The target is a putative addiction module antidote protein from Bdellovibrionales.

Target sequence: MKKQTSFELDLMTKLRDPEFASAYIMSAIVDNDLAFLPIALGDVAKAHGISKLADETGINRRTLYKVFDKDGNPSFELVTQIADSLGLELQVKQKKAKRKRAS

Starting nanobody, numbered sequentially along the chain: QVQLVESGGGLVQAGGSLRLSCAASGRTSRNIIMGWFRQAPGKEREFVAAIHTRVGMTYYADSVKGRFTISRDNAKNTVYLQMNSLKPEDTAVYYCAANAGGFSPVPDADEYDYWGQGTQVTVSS

Folding the sequences together gives this model.
Amino acid sequence: MKKQTSFELDLMTKLRDPEFASAYIMSAIVDNDLAFLPIALGDVAKAHGISKLADETGINRRTLYKVFDKDGNPSFELVTQIADSLGLELQVKQKKAKRKRAS
Amino acid sequence: QVQLVESGGGLVQAGGSLRLSCAASGRTSRNIIMGWFRQAPGKEREFVAAIHTRVGMTYYADSVKGRFTISRDNAKNTVYLQMNSLKPEDTAVYYCAANAGGFSPVPDADEYDYWGQGTQVTVSS
């Protein structure tokens, strides 16, 4: 009989759902938290399969593990290659101006 | 780089409720996993609950499951622990912890980079 062994297994299962994965990555952009974007991509990549991603991108597995470490700092070029392989499109949108409620 | 401040502790009768808060400040963008631990006198620190701050996924120690609820207010960078049906065995200093990785074993205290100073919860019979 099987016990729930860890939080991380549940996260991996959720991130294999493409809609959940997209929302997960998108939260970094919507929340204007671009430091989270590489971390989120790494989490989705781990759920997708690092070996599979390495084959698809031609990026060395060791490099992928290094850049997806919580202390990793992947280049923007690497981030775009990984996003493209995962079927994701990066977009830039203008921030909404802060609005004053009193007028 | 990150400061965590707990609040909401106090003295409560068994069967009562308390809500703990953990306010995060500083460079909070990498606080992916936040959690609560507790330490009773003469015992080792033990895991209570954790939340993934981006997706709201939660995990609880068996001893508190069904009684405690962890939640987050993203606008305030604050994590809450709602503690219901409190027992004398819940008496402890409760610590907020932050910045475990998304795939870290969340019950492992060594995975968390930042810690609060703790807030005392005392449950009397």

All structures and changes in binding described here are computational predictions, and none has been checked by measurement.

The first round changes binder methionine 57 to threonine, and predicted affinity decreases. Met57, in CDR2, lies against target Phe7, Asp10, Leu11 and Lys14, whereas the variant cannot be placed reliably on the target. A short, branched threonine probably cannot cover the surface that the long, flexible methionine reaches.

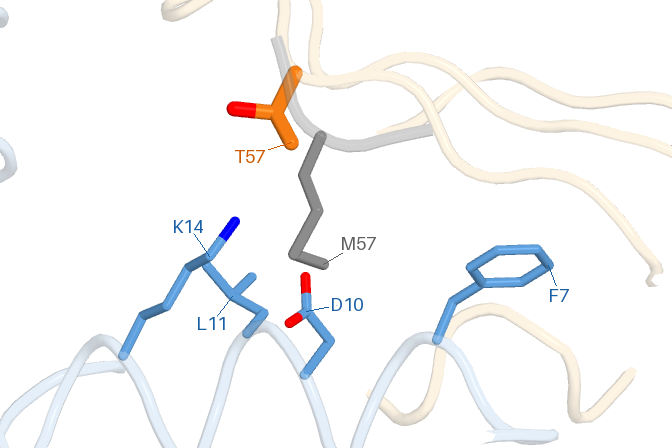
Methionine 57 to threonine, with the old side chain gray, the new one orange, and target Phe7, Asp10, Leu11 and Lys14 blue. Each close-up shows one of several predicted models, with close polar atoms joined by dashes; the discussion ignores those that don't recur across predictions.

Changing isoleucine 32 to leucine together with proline 105 to phenylalanine is expected to hurt. In the baseline, still the starting design, Ile32 in CDR1 rests on target Phe36, and Pro105 in CDR3 grazes target Glu8. No dependable complex emerges. Altered packing or the loss of proline's rigidity could be responsible.

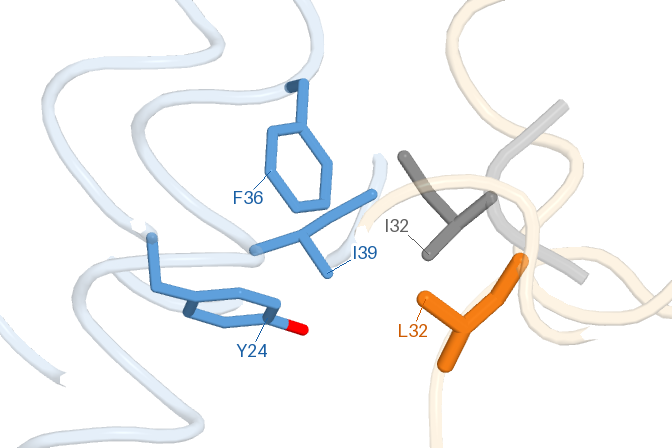
Isoleucine 32 to leucine, with target Tyr24, Phe36 and Ile39.

Phenylalanine 103 to aspartate is predicted to be harmful. This CDR3 ring sits among target Glu8, Leu11, Met12, Leu15, Asp43 and Lys46, and without it the binding geometry is uncertain. Aspartate plausibly fits poorly because it removes nonpolar surface and brings negative charge near two acidic residues.

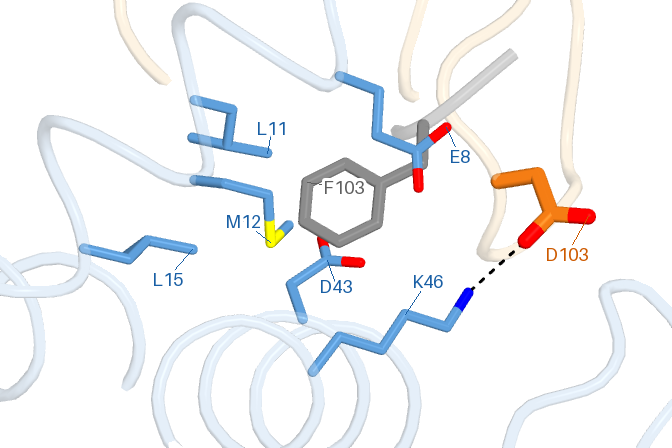
Phenylalanine 103 to aspartate, with target Glu8, Leu11, Met12, Leu15, Asp43 and Lys46.

With serine 29 to asparagine and valine 55 to alanine, the nanobody is expected to be a weaker binder. Ser29 in CDR1 only brushes target Asp33 and Ala35, while Val55 in CDR2 packs against target Phe20 and Tyr24. Reduced contact with those rings is a reasonable explanation, but the variant has no trustworthy placement and neither replacement is tested alone.

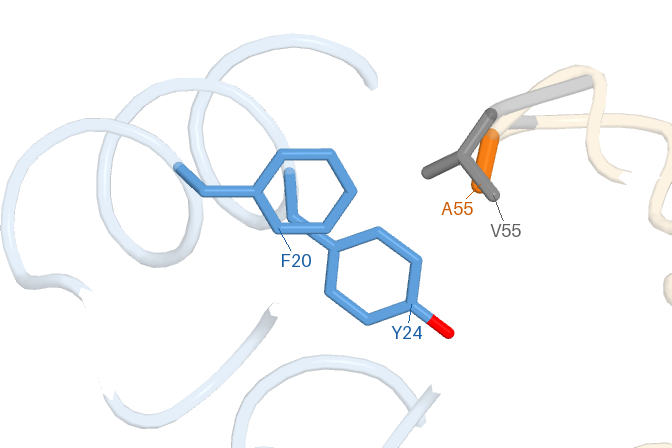
Valine 55 to alanine, with target Phe20 and Tyr24.

The next round combines serine 29 to valine, tyrosine 59 to aspartate and glycine 101 to serine, and the result is less likely to bind, by the model. Tyr59 in CDR2 leans on target Phe7, Ser29 is peripheral, and Gly101 in CDR3 has no persistent contact. The new complex is unresolved, and lost aromatic packing is one possible cause.

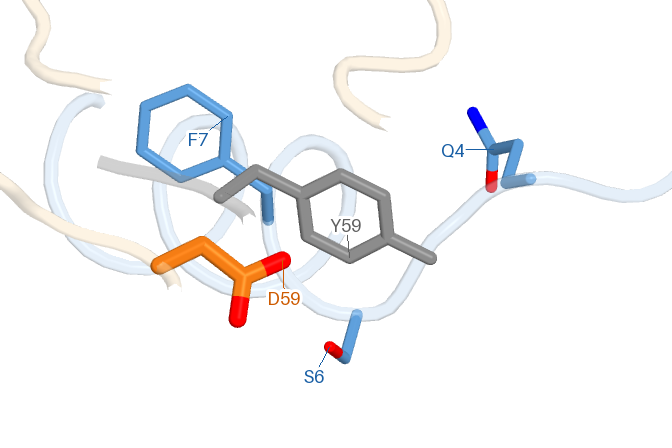
Tyrosine 59 to aspartate, with target Gln4, Ser6 and Phe7.

Pairing arginine 30 to lysine with tyrosine 59 to asparagine lowers predicted affinity. Arg30 in CDR1 hydrogen-bonds to the backbone of target Lys70. Lysine keeps the charge but has different bonding geometry, and asparagine offers no ring to target Phe7. Either could matter, and the new contacts cannot be assigned.

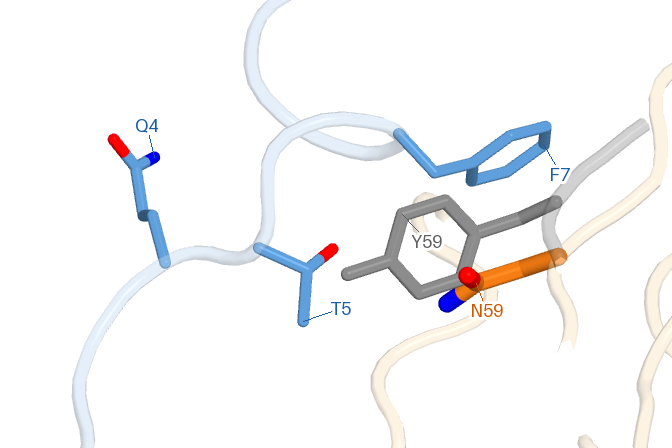
Tyrosine 59 to asparagine, with target Gln4, Thr5 and Phe7.

Isoleucine 32 to valine plus valine 106 to threonine is expected to hurt. Ile32 meets target Phe36, and Val106 in CDR3 meets target Phe7. One replacement shortens a nonpolar side chain and the other adds polarity, so both may erode packing, although no convincing bound arrangement is available to show it.

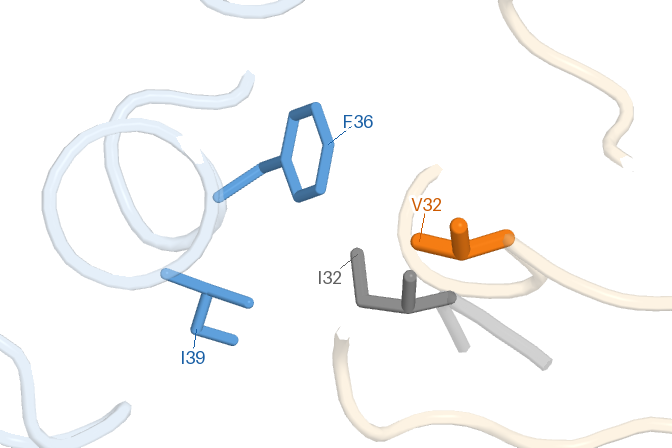
Isoleucine 32 to valine, with target Phe36 and Ile39.

Changing arginine 54 to proline is predicted to be harmful. Arg54 in CDR2 forms salt bridges with target Asp31 and Asp33 and lies against target Phe36. The variant cannot be positioned with confidence. Proline removes the charge and also restricts the backbone, which may distort the loop.

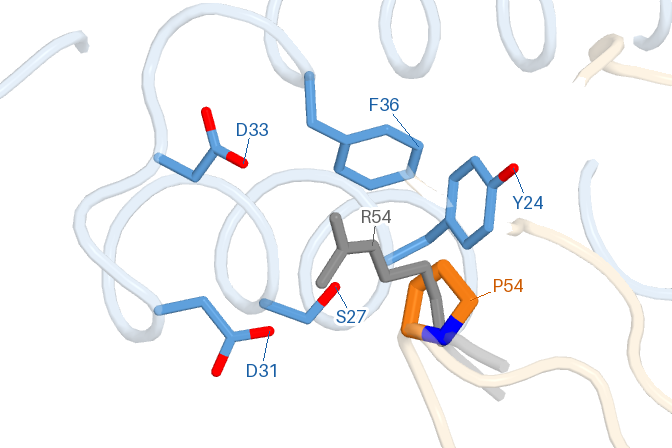
Arginine 54 to proline, with target Tyr24, Ser27, Asp31, Asp33 and Phe36.

Threonine 58 to phenylalanine with tyrosine 59 to methionine makes binding less likely, by the model. Thr58 only skims target Phe7, which Tyr59 contacts more fully, and the variant's placement is unclear. Every design lacking Tyr59 has fared worse, which suggests that its ring matters, though each carries other replacements.

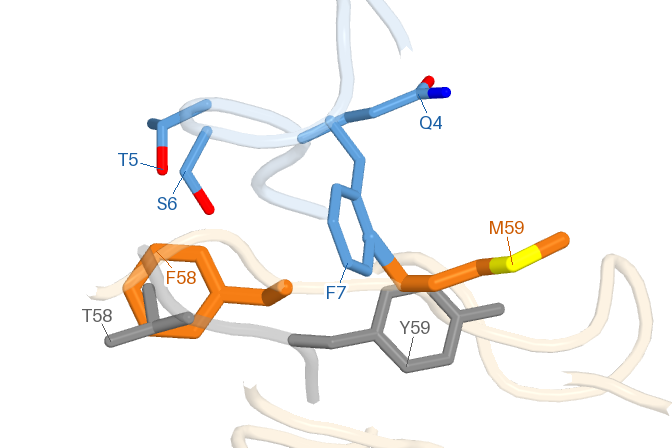
Threonine 58 to phenylalanine and tyrosine 59 to methionine, with target Gln4, Thr5, Ser6 and Phe7.

Arginine 54 to isoleucine is predicted to be harmless but no improvement, so the baseline stays. Ile54 trades the arginine's contacts for packing against target Tyr24 and Ser27, while binder Asp108 gains a salt bridge to target Lys2. The charge at position 54 thus appears dispensable, and proline's penalty more likely reflects its shape or backbone constraint.

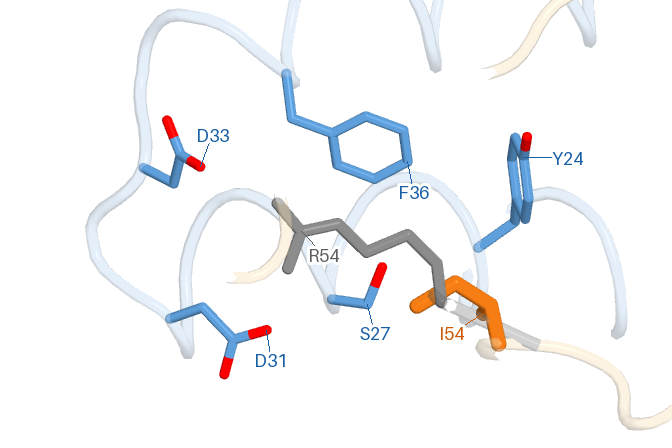
Arginine 54 to isoleucine, with target Tyr24, Ser27, Asp31, Asp33 and Phe36.

Proline 107 to aspartate increases predicted affinity, and this design becomes the baseline. Pro107 in CDR3 has no lasting contact, whereas Asp107 lightly touches target Lys2 and Thr5. A negative charge may suit the target's lysine-rich N-terminus, or the loop may benefit from added freedom. Such faint contacts do not settle the cause.

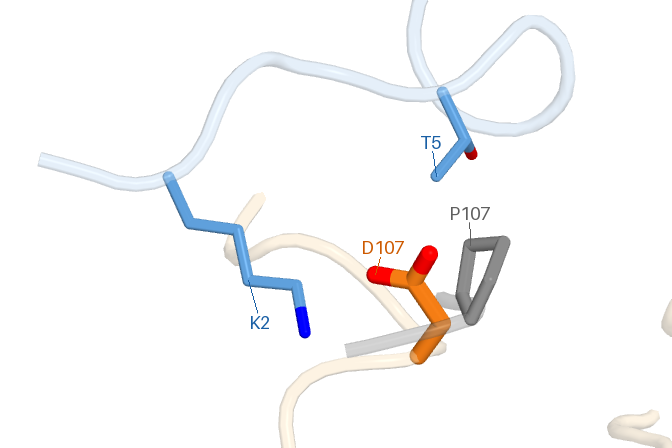
Proline 107 to aspartate, with target Lys2 and Thr5.

Changing arginine 30 to isoleucine leaves predicted affinity about the same, and the replacement is not kept. In this baseline Arg30 has no stable partner, and Ile30 merely grazes target Ala35, so little seems to be lost or gained.

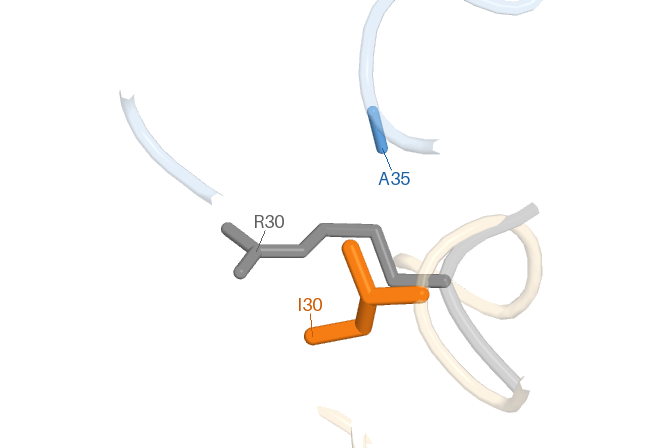
Arginine 30 to isoleucine, with target Ala35.

Arginine 54 to isoleucine, phenylalanine 103 to leucine and alanine 109 to glutamate together give what is expected to be a stronger binder, and all three enter the baseline. Leu103 retains the ring's contacts with target Glu8, Leu11, Met12, Asp43 and Lys46. Position 54 loses its salt bridge to target Asp33 and now only brushes target Tyr24, Ser27 and Phe36, while binder Arg27 takes over the pairing with Asp33. Position 109 in CDR3 makes no consistent contact before or after. The gain cannot be assigned to one replacement.

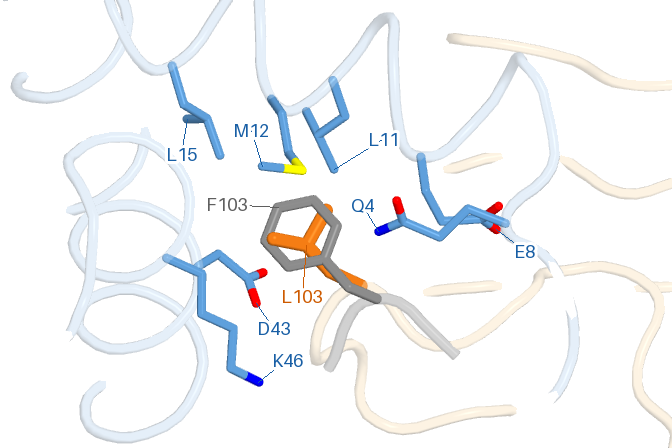
Phenylalanine 103 to leucine, with target Gln4, Glu8, Leu11, Met12, Leu15, Asp43 and Lys46.

Glycine 102 to alanine causes a large decrease in predicted affinity. Gly102 in CDR3 lightly touches target Ile39 and Asp43, whereas Ala102 makes glancing contacts with target Phe7, Glu8, Leu11, Tyr24 and Asp43. Target Lys2 loses its packing with binder Asp108 and gains a salt bridge to binder Glu111. These shifts suggest that the loop needs glycine's small size or backbone flexibility.

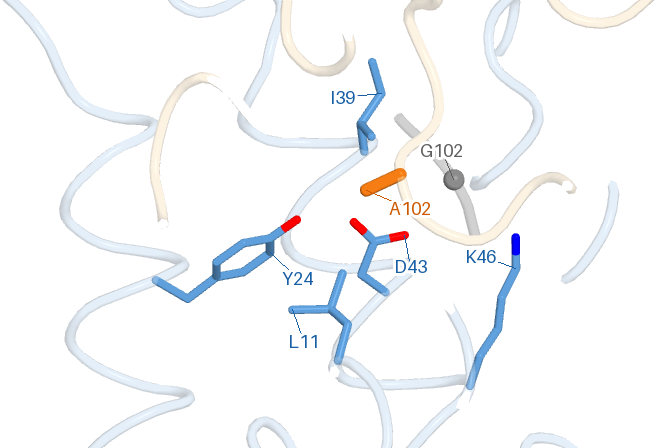
Glycine 102 to alanine, with target Leu11, Tyr24, Ile39, Asp43 and Lys46.

Combining arginine 30 to isoleucine with glycine 102 to alanine is expected to hurt, and the baseline is unchanged. Position 30 moves from target Ala35 to Ile39, and Ala102 makes the same glancing contacts as before. Binder Ile54 gains packing against target Phe36, but binder Arg27, His52 and Leu103 lose their respective contacts with target Asp33, Phe7 and Glu8. Alanine is the likelier cause, given its effect alone.

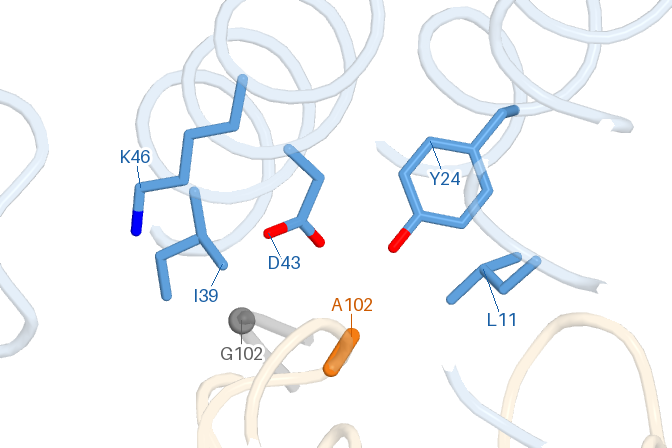
Glycine 102 to alanine in the paired variant, with target Leu11, Tyr24, Ile39, Asp43 and Lys46.

Threonine 53 to arginine with serine 104 to lysine is predicted to be helpful, and both are kept. Arg53 in CDR2 just reaches target Asn32, where threonine had no steady contact. Lys104 in CDR3, like the serine, only skims target Glu8. Elsewhere, binder Thr28 gains a hydrogen bond to the backbone of target Asp33, binder Ser29 settles against target Ala35 and Phe36, and binder Asp113 loses its salt bridge to target Lys70. The benefit may come from closer CDR1 contact or from added positive charge near acidic target residues, and the two replacements are not separated.

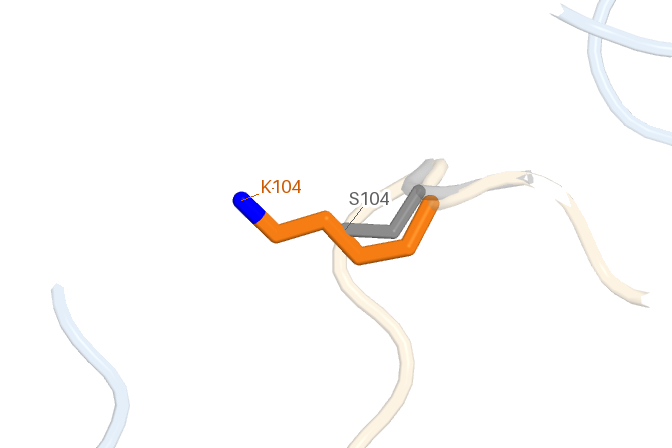
Serine 104 to lysine, with no target residue near enough to be drawn.

This design is the best overall and is expected to be a much stronger binder than the starting nanobody, with moderate confidence in its modelled interface. It carries Arg53, Ile54, Leu103, Lys104, Asp107 and Glu109.

Final sequence: QVQLVESGGGLVQAGGSLRLSCAASGRTSRNIIMGWFRQAPGKEREFVAAIHRIVGMTYYADSVKGRFTISRDNAKNTVYLQMNSLKPEDTAVYYCAANAGGLKPVDDEDEYDYWGQGTQVTVSS

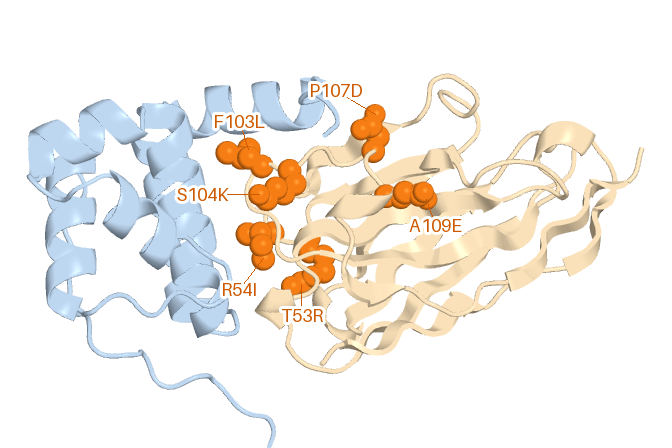
The final complex, with the target pale blue, the binder pale orange and the side chains that differ from the start as orange spheres.

Against this target, the predictions favor nonpolar and aromatic side chains covering its helices. Binder Ile33, His52, Met57, Tyr59 and Val106 surround target Phe7, binder Val55 meets target Phe20 and Tyr24, and binder Ile32 and Ile54 meet target Phe36. The clearest preferences are a long side chain such as methionine at 57, a sizeable hydrophobic one such as leucine or phenylalanine at 103, and glycine at 102. Around this core, the favored designs place polar CDR1 residues at target Asp33 and acidic CDR3 residues, notably Asp107, near target Lys2. Binder positions 30 and 54 can each tolerate isoleucine in place of arginine.

The predictions disfavor threonine at 57, aspartate at 103, proline at 54 and even an added methyl group at 102. They also argue for keeping binder Ile32, Val55, Tyr59 and Val106, although that evidence comes only from combined replacements.